The surface of acyl carrier protein that this binder covers is largely helical, with a hydrophobic patch of isoleucine, leucine and alanine side chains bordered by acidic residues and serines. The protein comes from Bacteroidota, and the binder is an antibody Fv. All structures here are computed, and each change in binding is a prediction drawn from how a model rates the variant's interface, not a measurement.

Target sequence: MEIKEFIEKFAEIFDETDASTLTPETKFREIDEWSSISALGVIALADEEFDVELSGSELRQVNTIQELYNLISSK

Starting Fv: VH: EVHLVESGGALVKPGGSLKLSCAASGFTGDIFFMSWVRQTPDKRLEWVATISDDEDEKYYPDSVKGQFTISRDNAKNTLYLQMSSLKSEDTAMYYCSISTPYGYGYWGQGTSVTVSS VL: DVLMTQTPLSLPVSLGDQASISCKSSQSLDKRYVKFFYEWYLQKPGQSPKLLVYKISNLFSGVPDRFSGSGSGTDFTLKISRVEAEDLGTYYCFQWRHPPYAFGGGTKLEIK

Computed backbone of the complex, before any changes:
């Protein structure tokens, strides 16, 4: 999966945030809608799209969408 | 093995206060949310409070907002529910539960609260 | 508020029957990656609720494969292919995507 497609799927976690407002450099915890529920959504995305078990501690080690994509893809 | 143990349930008069505790042990995975759920005598389940792992987010239904306060002590792995201005409608078995990415899979045995004159 | 309407309230069965329990939400819960927040529980008399299904269709650890969950949009179903005595009790659906979080009213699965 390419980064553009990843950003589109990542945006689906949110109700009001469009993929068009996001870039690989976006710090995802600074998105206005970000909450603990969003973190669970990212874990679901990793499981469904990559068949990867992403931990909360691993998620805390990355800050940008690009870093998140690289982390999930490397597993 | 995960164990959740609630305590602090009692018989109280209307207008009274009570603090419930839930001690968690044996948990080694990620905890995202801890919650209190009550079961009324008619067997309905009602969610009453949730707190996030970092304590930044606390959620209550309107029925108990301003009446109940959820809190955590992460050093003790303990969840609390401070209840005030208790009414007969608050009579229930109170359960604590912990969510993981795979749902609310861990529940205690409950502690009974009875509000009666 | 997202309400969960659960039917039937009582489901009398014979052992070995197929059983089906329905929950309808007042709003769609069908957003991608948020179906994590839809669950089914069984509560046996004198016990706390036990998680059966998470993410609409995933069986929790130790749950036998005669149970299956499905659904989309506002309509969600729990099925038991062949009811056994250990399956008797009250079933609840639960959503925790949108506060206030909500349980269905319950379905009592009992012998005819």
């Amino acid at each position: 999966m390419e980064i553009k497609e990843f950003i589109e799927k990542f945006a689906e976690i949110f109700d009001e945030t469009d993929a068009s407002t996001l870039t690989p450099e976006t710090k995802f915890r600074e998105i206005d809608e970000w909450s603990s529920i969003s973190a669970l959504g990212v874990i679901a995305l990793a499981d469904e799209e990559f068949d990867v078990e992403l931990s909360g501690s691993e998620l805390r080690q990355v800050n940008t969408i690009q870093e998140l994509y690289n982390l999930i893809s490397s597993k | 093995e995960v164990h959740l143990v609630e305590s602090g349930g009692a018989l109280v008069k209307p207008g009274g206060s009570l603090k419930l505790s839930c001690a968690a042990s044996g948990f080694t995975g990620d905890i995202f949310f801890m919650s209190w759920v009550r079961q009324t005598p008619d067997k309905r389940l009602e969610w009453v409070a949730t707190i996030s792992d970092d304590e930044d987010e606390k959620y209550y239904p309107d029925s108990v907002k301003g009446q109940f306060t959820i809190s955590r002590d992460n050093a003790k792995n303990t969840l609390y529910l401070q209840m005030s201005s208790l009414k007969s409608e608050d009579t229930a078995m109170y359960y604590c539960s912990i969510s993981t990415p795979y749902g609310y899979g861990y529940w205690g045995q409950g502690t009974s609260v009875t509000v009666s004159s | 508020d997202v309400l969960m309407t659960q039917t039937p309230l009582s489901l009398p069965v014979s052992l070995g029957d197929q059983a089906s329990i329905s929950c309808k939400s007042s709003q769609s819960l069908d957003k991608r990656y948020v179906k994590f927040f839809y669950e089914w529980y069984l509560q046996k008399p004198g016990q706390s609720p036990k998680l059966l299904v998470y993410k609409i269709s995933n069986l929790f650890s130790g749950v036998p494969d005669r149970f299956s969950g499905s659904g989309s949009g506002t309509d969600f179903t729990l099925k038991i292919s062949r009811v056994e005595a250990e399956d008797l009790g009250t079933y609840y659906c639960f959503q925790w995507r949108h506060p206030p979080y909500a349980f269905g009213g319950g379905t009592k699965l009992e012998i005819k």

Numbering is sequential along each chain. The prefixes H: and L: mark the antibody's heavy and light chains, and target residues have no prefix. At the outset, H:Phe33, L:Phe37 and L:Trp96 cover Ile37 and Leu40, while basic light-chain residues pair with the acidic border. Each mutant is built on, and compared with, the best design so far, called the working design.

The first mutant combines H:F33L in CDR-H1 with L:F36Y in CDR-L1 and is expected to be a stronger binder. L:Phe36 touches only Ala44, whereas tyrosine also reaches Asp47 and Glu48 and hydrogen-bonds to both. H:Leu33 keeps Leu40 but gives up the phenylalanine's contacts with Ser36 and Ile37. A hydroxyl at the acidic border plausibly helps, although the two effects cannot be separated. Both substitutions enter the working design.

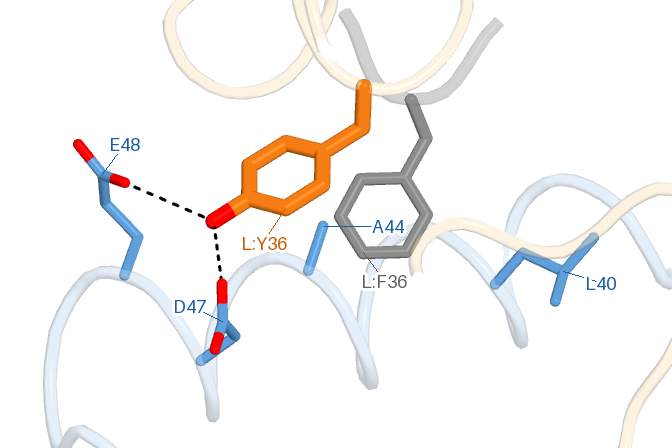
L:F36Y beside Leu40, Ala44, Asp47 and Glu48, with the old side chain gray, the new one orange and target residues blue. Each close-up shows one of several predicted models, with close polar atoms joined by dashes; the text follows the consensus of the predictions, so the two can differ.

With L:F37L, in CDR-L1, the Fv is expected to be a weaker binder. Phenylalanine spans Ile37 and Leu40, but leucine reaches only Ile37. H:Ile31 also loses Leu40 and Ile43, and the salt bridge from L:Lys35 to Glu48 disappears. The broad ring seems to fill this hydrophobic site better, and L:Phe37 stays.

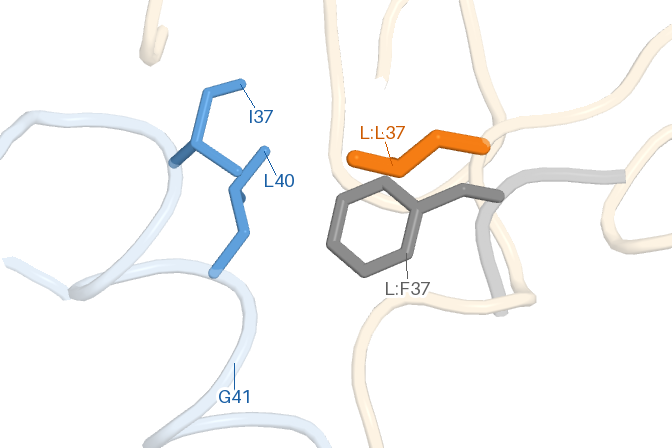
L:F37L with Ile37, Leu40 and Gly41.

Pairing H:I31L in CDR-H1 with H:E57D in CDR-H2 gives what is expected to be a stronger binder. Leucine retains the isoleucine's contacts with Leu40, Ile43 and Gly56 and adds Ala39. The shorter aspartate preserves the hydrogen bonds to the side chain and backbone of Ser36, and nearby H:Tyr59 now bonds to that serine too. Either substitution may improve the fit, and both are carried forward.

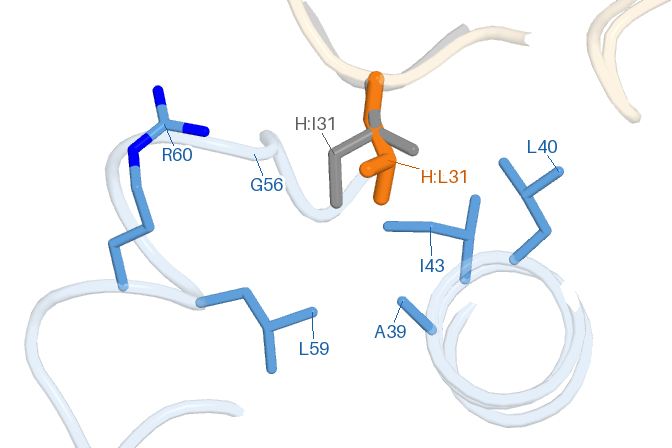
H:I31L among Ala39, Leu40, Ile43, Gly56, Leu59 and Arg60.

The mutant carrying H:P101V in CDR-H3 and L:Y38F in CDR-L1 is expected to bind more strongly. Proline rests against Leu40, whereas valine lies against Ile43 and Ala44, a nonpolar surface suited to its branched side chain. L:Tyr36 and L:Lys31 gain hydrogen bonds to the backbones of Ala44 and Phe14, respectively, while H:Tyr102 loses contacts. Neither residue at L:38 consistently touches the target, so any contribution there is probably indirect. The working design takes both substitutions.

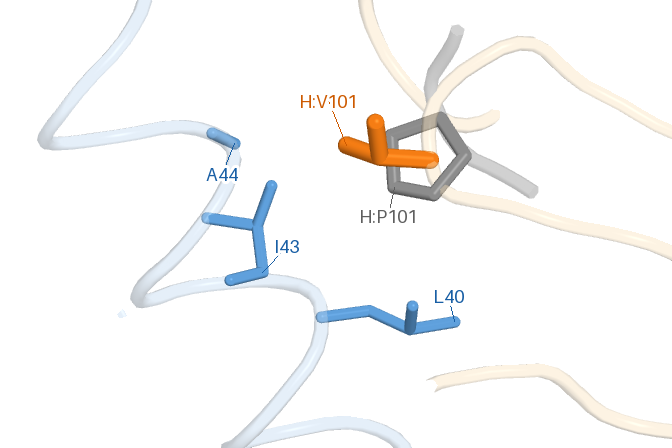
H:P101V with Leu40, Ile43 and Ala44.

A much weaker binder is expected when L:Y36L is combined with L:W96Y in CDR-L3. Leucine cannot form the tyrosine's hydrogen bonds to Ala44, Asp47 and Glu48, and the smaller ring at L:96 fails to replace tryptophan against Ile37 and Leu40. Neither new residue holds a lasting contact. Polar and hydrophobic anchors are lost together, leaving their shares uncertain, and the pair is dropped.

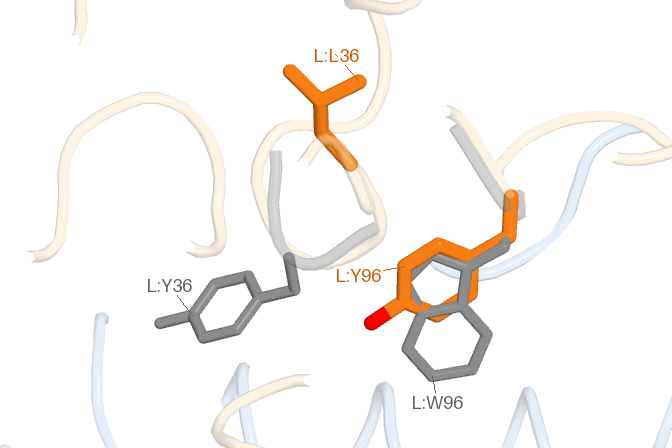
L:Y36L and L:W96Y, with the earlier binder superimposed on the new pose and no target residues drawn.

L:Y33F, in CDR-L1, is expected to make the Fv a weaker binder. The ring still lies among Glu12, Ile13, Ala44, Leu45 and Glu48, but the hydrogen bond to Glu49 goes with the hydroxyl. New salt bridges from L:Lys31 to Asp15 and L:Arg32 to Glu12 evidently do not compensate. Because only an oxygen atom is removed, this is good evidence that the hydroxyl matters. Tyrosine is retained.

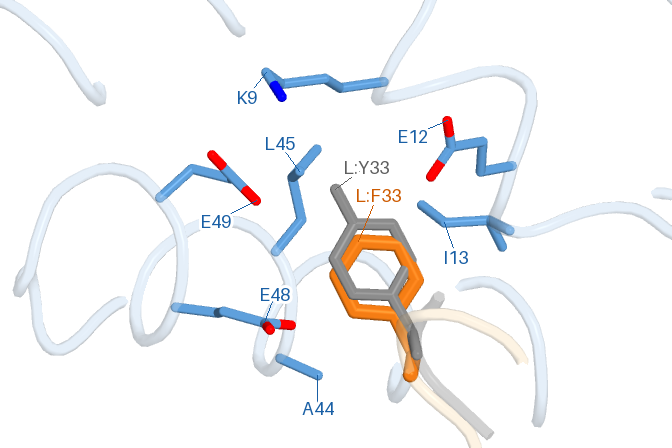
L:Y33F with Lys9, Glu12, Ile13, Ala44, Leu45, Glu48 and Glu49.

Next come H:L31M and H:D57E, which together are expected to weaken binding. Methionine covers Ala39, Leu40 and Ile43 as leucine does, and also reaches Gly56, while glutamate reproduces the aspartate's bonds to Ser36. H:Tyr59 loses its bond to that serine, but the contacts offer little other explanation. Longer, more flexible side chains may cost more to hold in place. Neither is adopted.

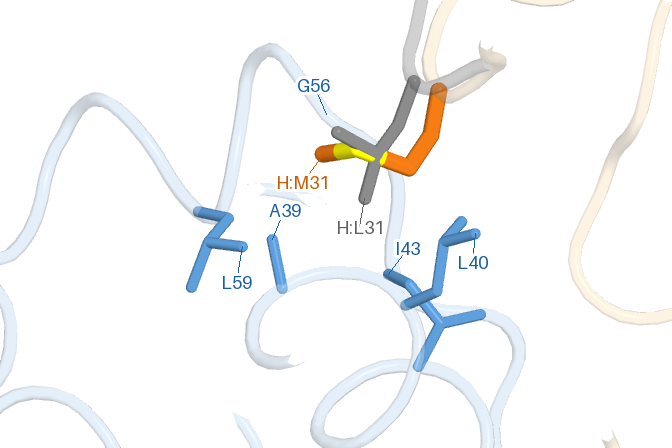
H:L31M with Ala39, Leu40, Ile43, Gly56 and Leu59.

When H:Y102M in CDR-H3 accompanies L:Y33F, the result is expected to be a weaker binder. H:Tyr102 only grazes Asp47, and methionine makes no persistent contact. L:Phe33 again lacks the bond to Glu49 and here loses Glu48 as well. Since L:Y33F is unfavorable alone, little can be concluded about the methionine. Both tyrosines remain.

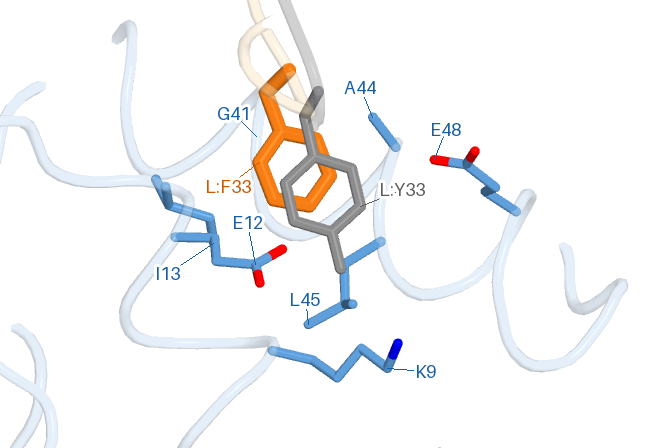
L:Y33F with Lys9, Glu12, Ile13, Gly41, Ala44, Leu45 and Glu48.

The CDR-H2 mutant with H:S52R and H:Y59F is expected to be a far weaker binder. Arginine presses against Ser36, which the original serine just brushes. Phenylalanine touches Ser35 and Ser36 but cannot make the tyrosine's hydrogen bond, and H:Asp57 loses its bonds to Ser36 too. Added bulk and a missing hydroxyl probably disrupt this small polar network, so the working design is unchanged.

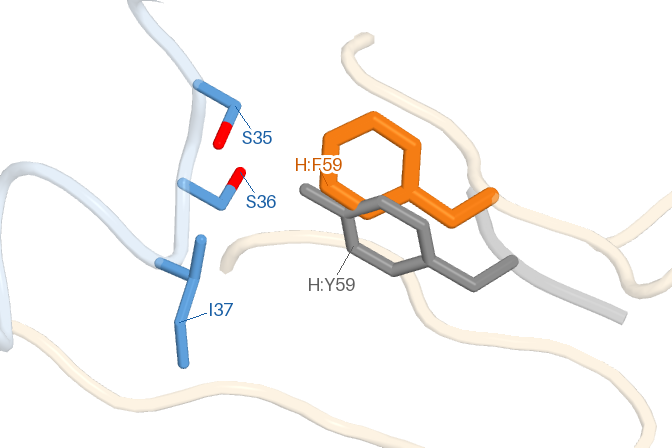
H:Y59F beside Ser35, Ser36 and Ile37.

For L:Y33G together with L:Y101F in CDR-L3, the expectation is a weaker binder. Glycine has no side chain and forfeits the tyrosine's contacts, from Glu12 and Ile13 across to Glu49. L:Tyr36 also loses its bonds to the target backbone. L:Phe101 sits more firmly against Ile37 than its predecessor, but that seems too little to offset the vacated site. The mutant is set aside.

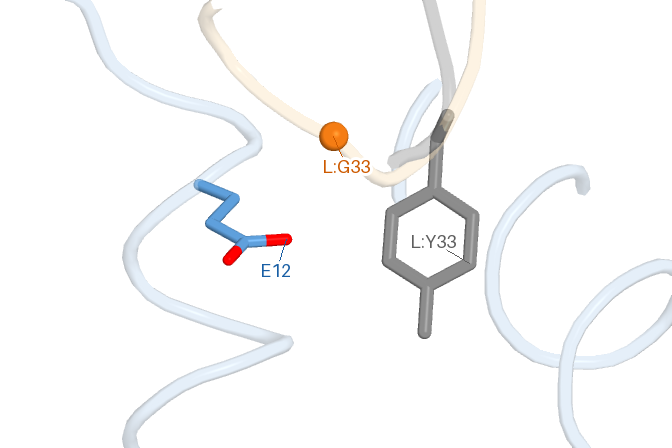
L:Y33G near Glu12, with the earlier binder superimposed on the new pose.

Introducing H:S52T with L:R97F, in CDR-L3, is expected to yield a weaker binder. L:Arg97 forms a salt bridge with Asp15 and a hydrogen bond to the Ile13 backbone; phenylalanine can make neither and only skims those residues. Threonine increases contact with Ser36, while H:Tyr59 shifts its bond to Ser35. The lost charge pairing is a likely cause, though threonine may contribute. Neither substitution is kept.

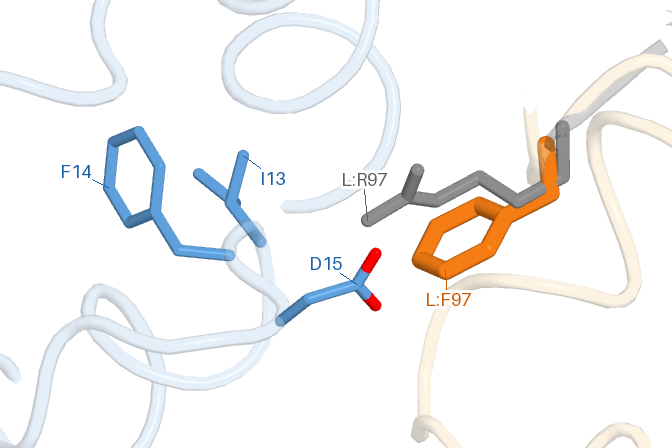
L:R97F with Ile13, Phe14 and Asp15.

On its own, L:H98Y in CDR-L3 is expected to give a stronger binder. Histidine and tyrosine both make only glancing contact with Asp15, so direct interactions do not explain the result. Neighboring L:Arg97 gains contact with Ile37, which may reflect a small adjustment of the loop. L:Tyr98 joins the working design.

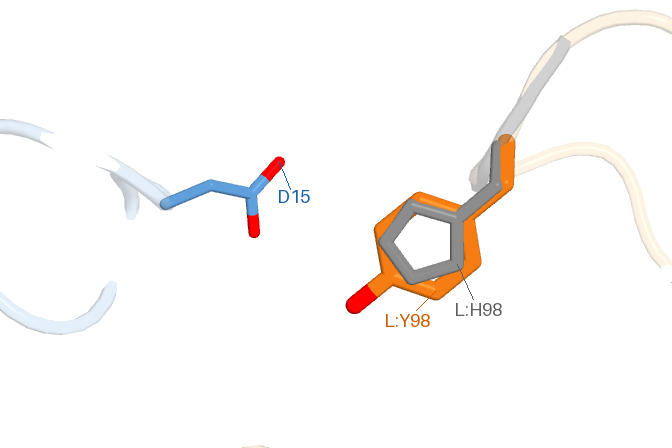
L:H98Y beside Asp15.

The L:Y33D mutant is expected to be a much weaker binder. Aspartate keeps none of the tyrosine's contacts, and hydrogen bonds from H:Asp30 to Ser57 and H:Tyr59 to Ser36 also vanish. A short, negative side chain cannot cover Ile13, Ala44 and Leu45, and is probably repelled by Glu12, Glu48 and Glu49. L:Tyr33 stays in place.

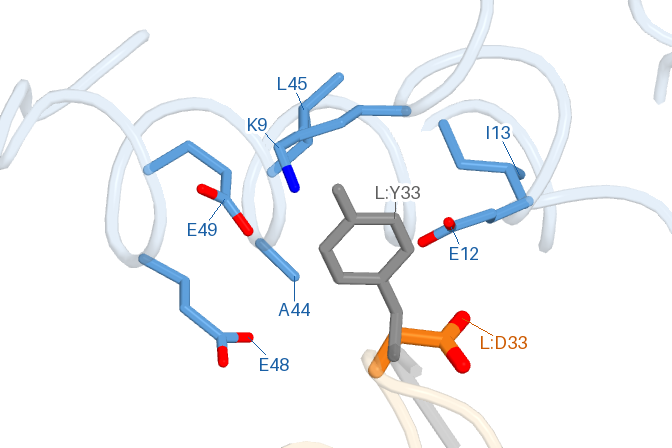
L:Y33D with Lys9, Glu12, Ile13, Ala44, Leu45, Glu48 and Glu49.

Combining L:K35T in CDR-L1 with L:R97N is expected to weaken binding greatly. Threonine touches Ala44 but gives up the lysine's salt bridge with Glu48. Asparagine loses the arginine's hold on Ile13, Asp15 and Ile37. Both positions trade a long, positive side chain for a short, neutral one, which probably suits the acidic border poorly. The two basic residues are retained.

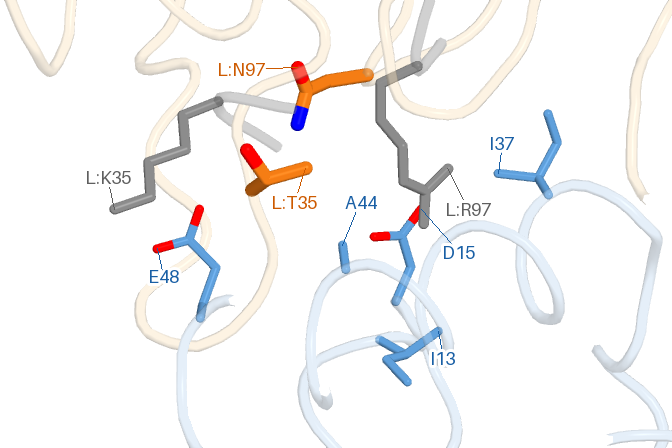
L:K35T and L:R97N with Ile13, Asp15, Ile37, Ala44 and Glu48.

With L:Y36F and L:F37I together, a far weaker binder is expected. Phenylalanine at L:36 lacks the tyrosine's hydrogen bonds to Ala44, Asp47 and Glu48 and lies against Leu40 and Gly41 instead. L:Ile37 loses the ring's contacts with the target's Ile37 and Leu40. The result agrees with earlier mutants at both positions, although it cannot apportion the loss. Neither substitution is carried forward.

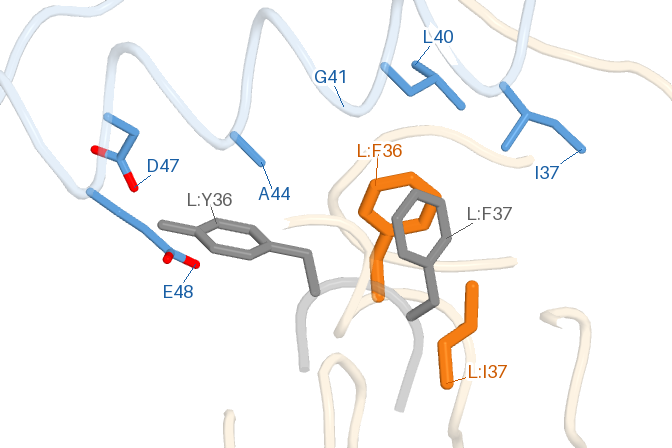
L:Y36F and L:F37I with Ile37, Leu40, Gly41, Ala44, Asp47 and Glu48.

The best design overall carries H:I31L, H:F33L, H:E57D, H:P101V, L:F36Y, L:Y38F and L:H98Y. It is expected to be a much stronger binder than the starting Fv, and its interface is predicted with confidence.

Final Fv: VH: EVHLVESGGALVKPGGSLKLSCAASGFTGDLFLMSWVRQTPDKRLEWVATISDDEDDKYYPDSVKGQFTISRDNAKNTLYLQMSSLKSEDTAMYYCSISTVYGYGYWGQGTSVTVSS VL: DVLMTQTPLSLPVSLGDQASISCKSSQSLDKRYVKYFFEWYLQKPGQSPKLLVYKISNLFSGVPDRFSGSGSGTDFTLKISRVEAEDLGTYYCFQWRYPPYAFGGGTKLEIK

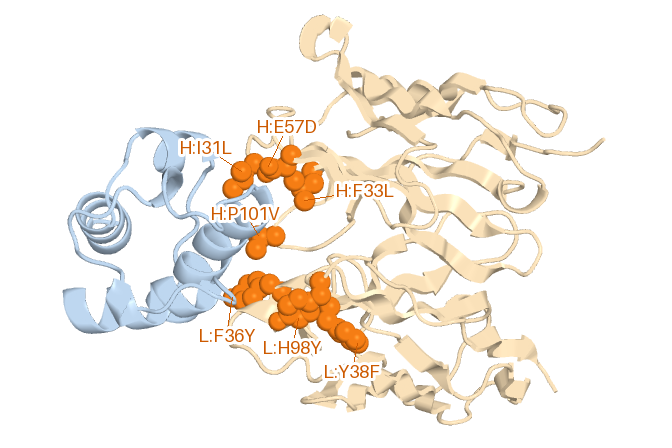
The whole final complex, with the target pale blue, the binder pale orange and side chains that differ from the start as orange spheres.

The predictions favor nonpolar cover for this target's hydrophobic patch: large aromatic rings at L:37 and L:96 over Ile37 and Leu40, with leucines at H:31 and H:33 and valine at H:101 alongside. Where the patch meets the acidic border, they favor tyrosines at L:33 and L:36, whose rings cover the surface while their hydroxyls reach carboxylates. Long, basic side chains at L:35 and L:97 suit Glu48 and Asp15. On the heavy-chain side, Ser36 is best served by hydrogen-bonding partners at H:57 and H:59, with a small residue at H:52. H:Asp30 pairs with Arg60 and L:Lys55 with Asp47 and Glu48, though neither is tested by substitution. Tyrosine is also favored at L:98, for reasons that remain unclear. The changes to avoid are shrinking the aromatic anchors, removing the hydroxyls or positive charges that face the acidic border, and placing a negative charge among its glutamates.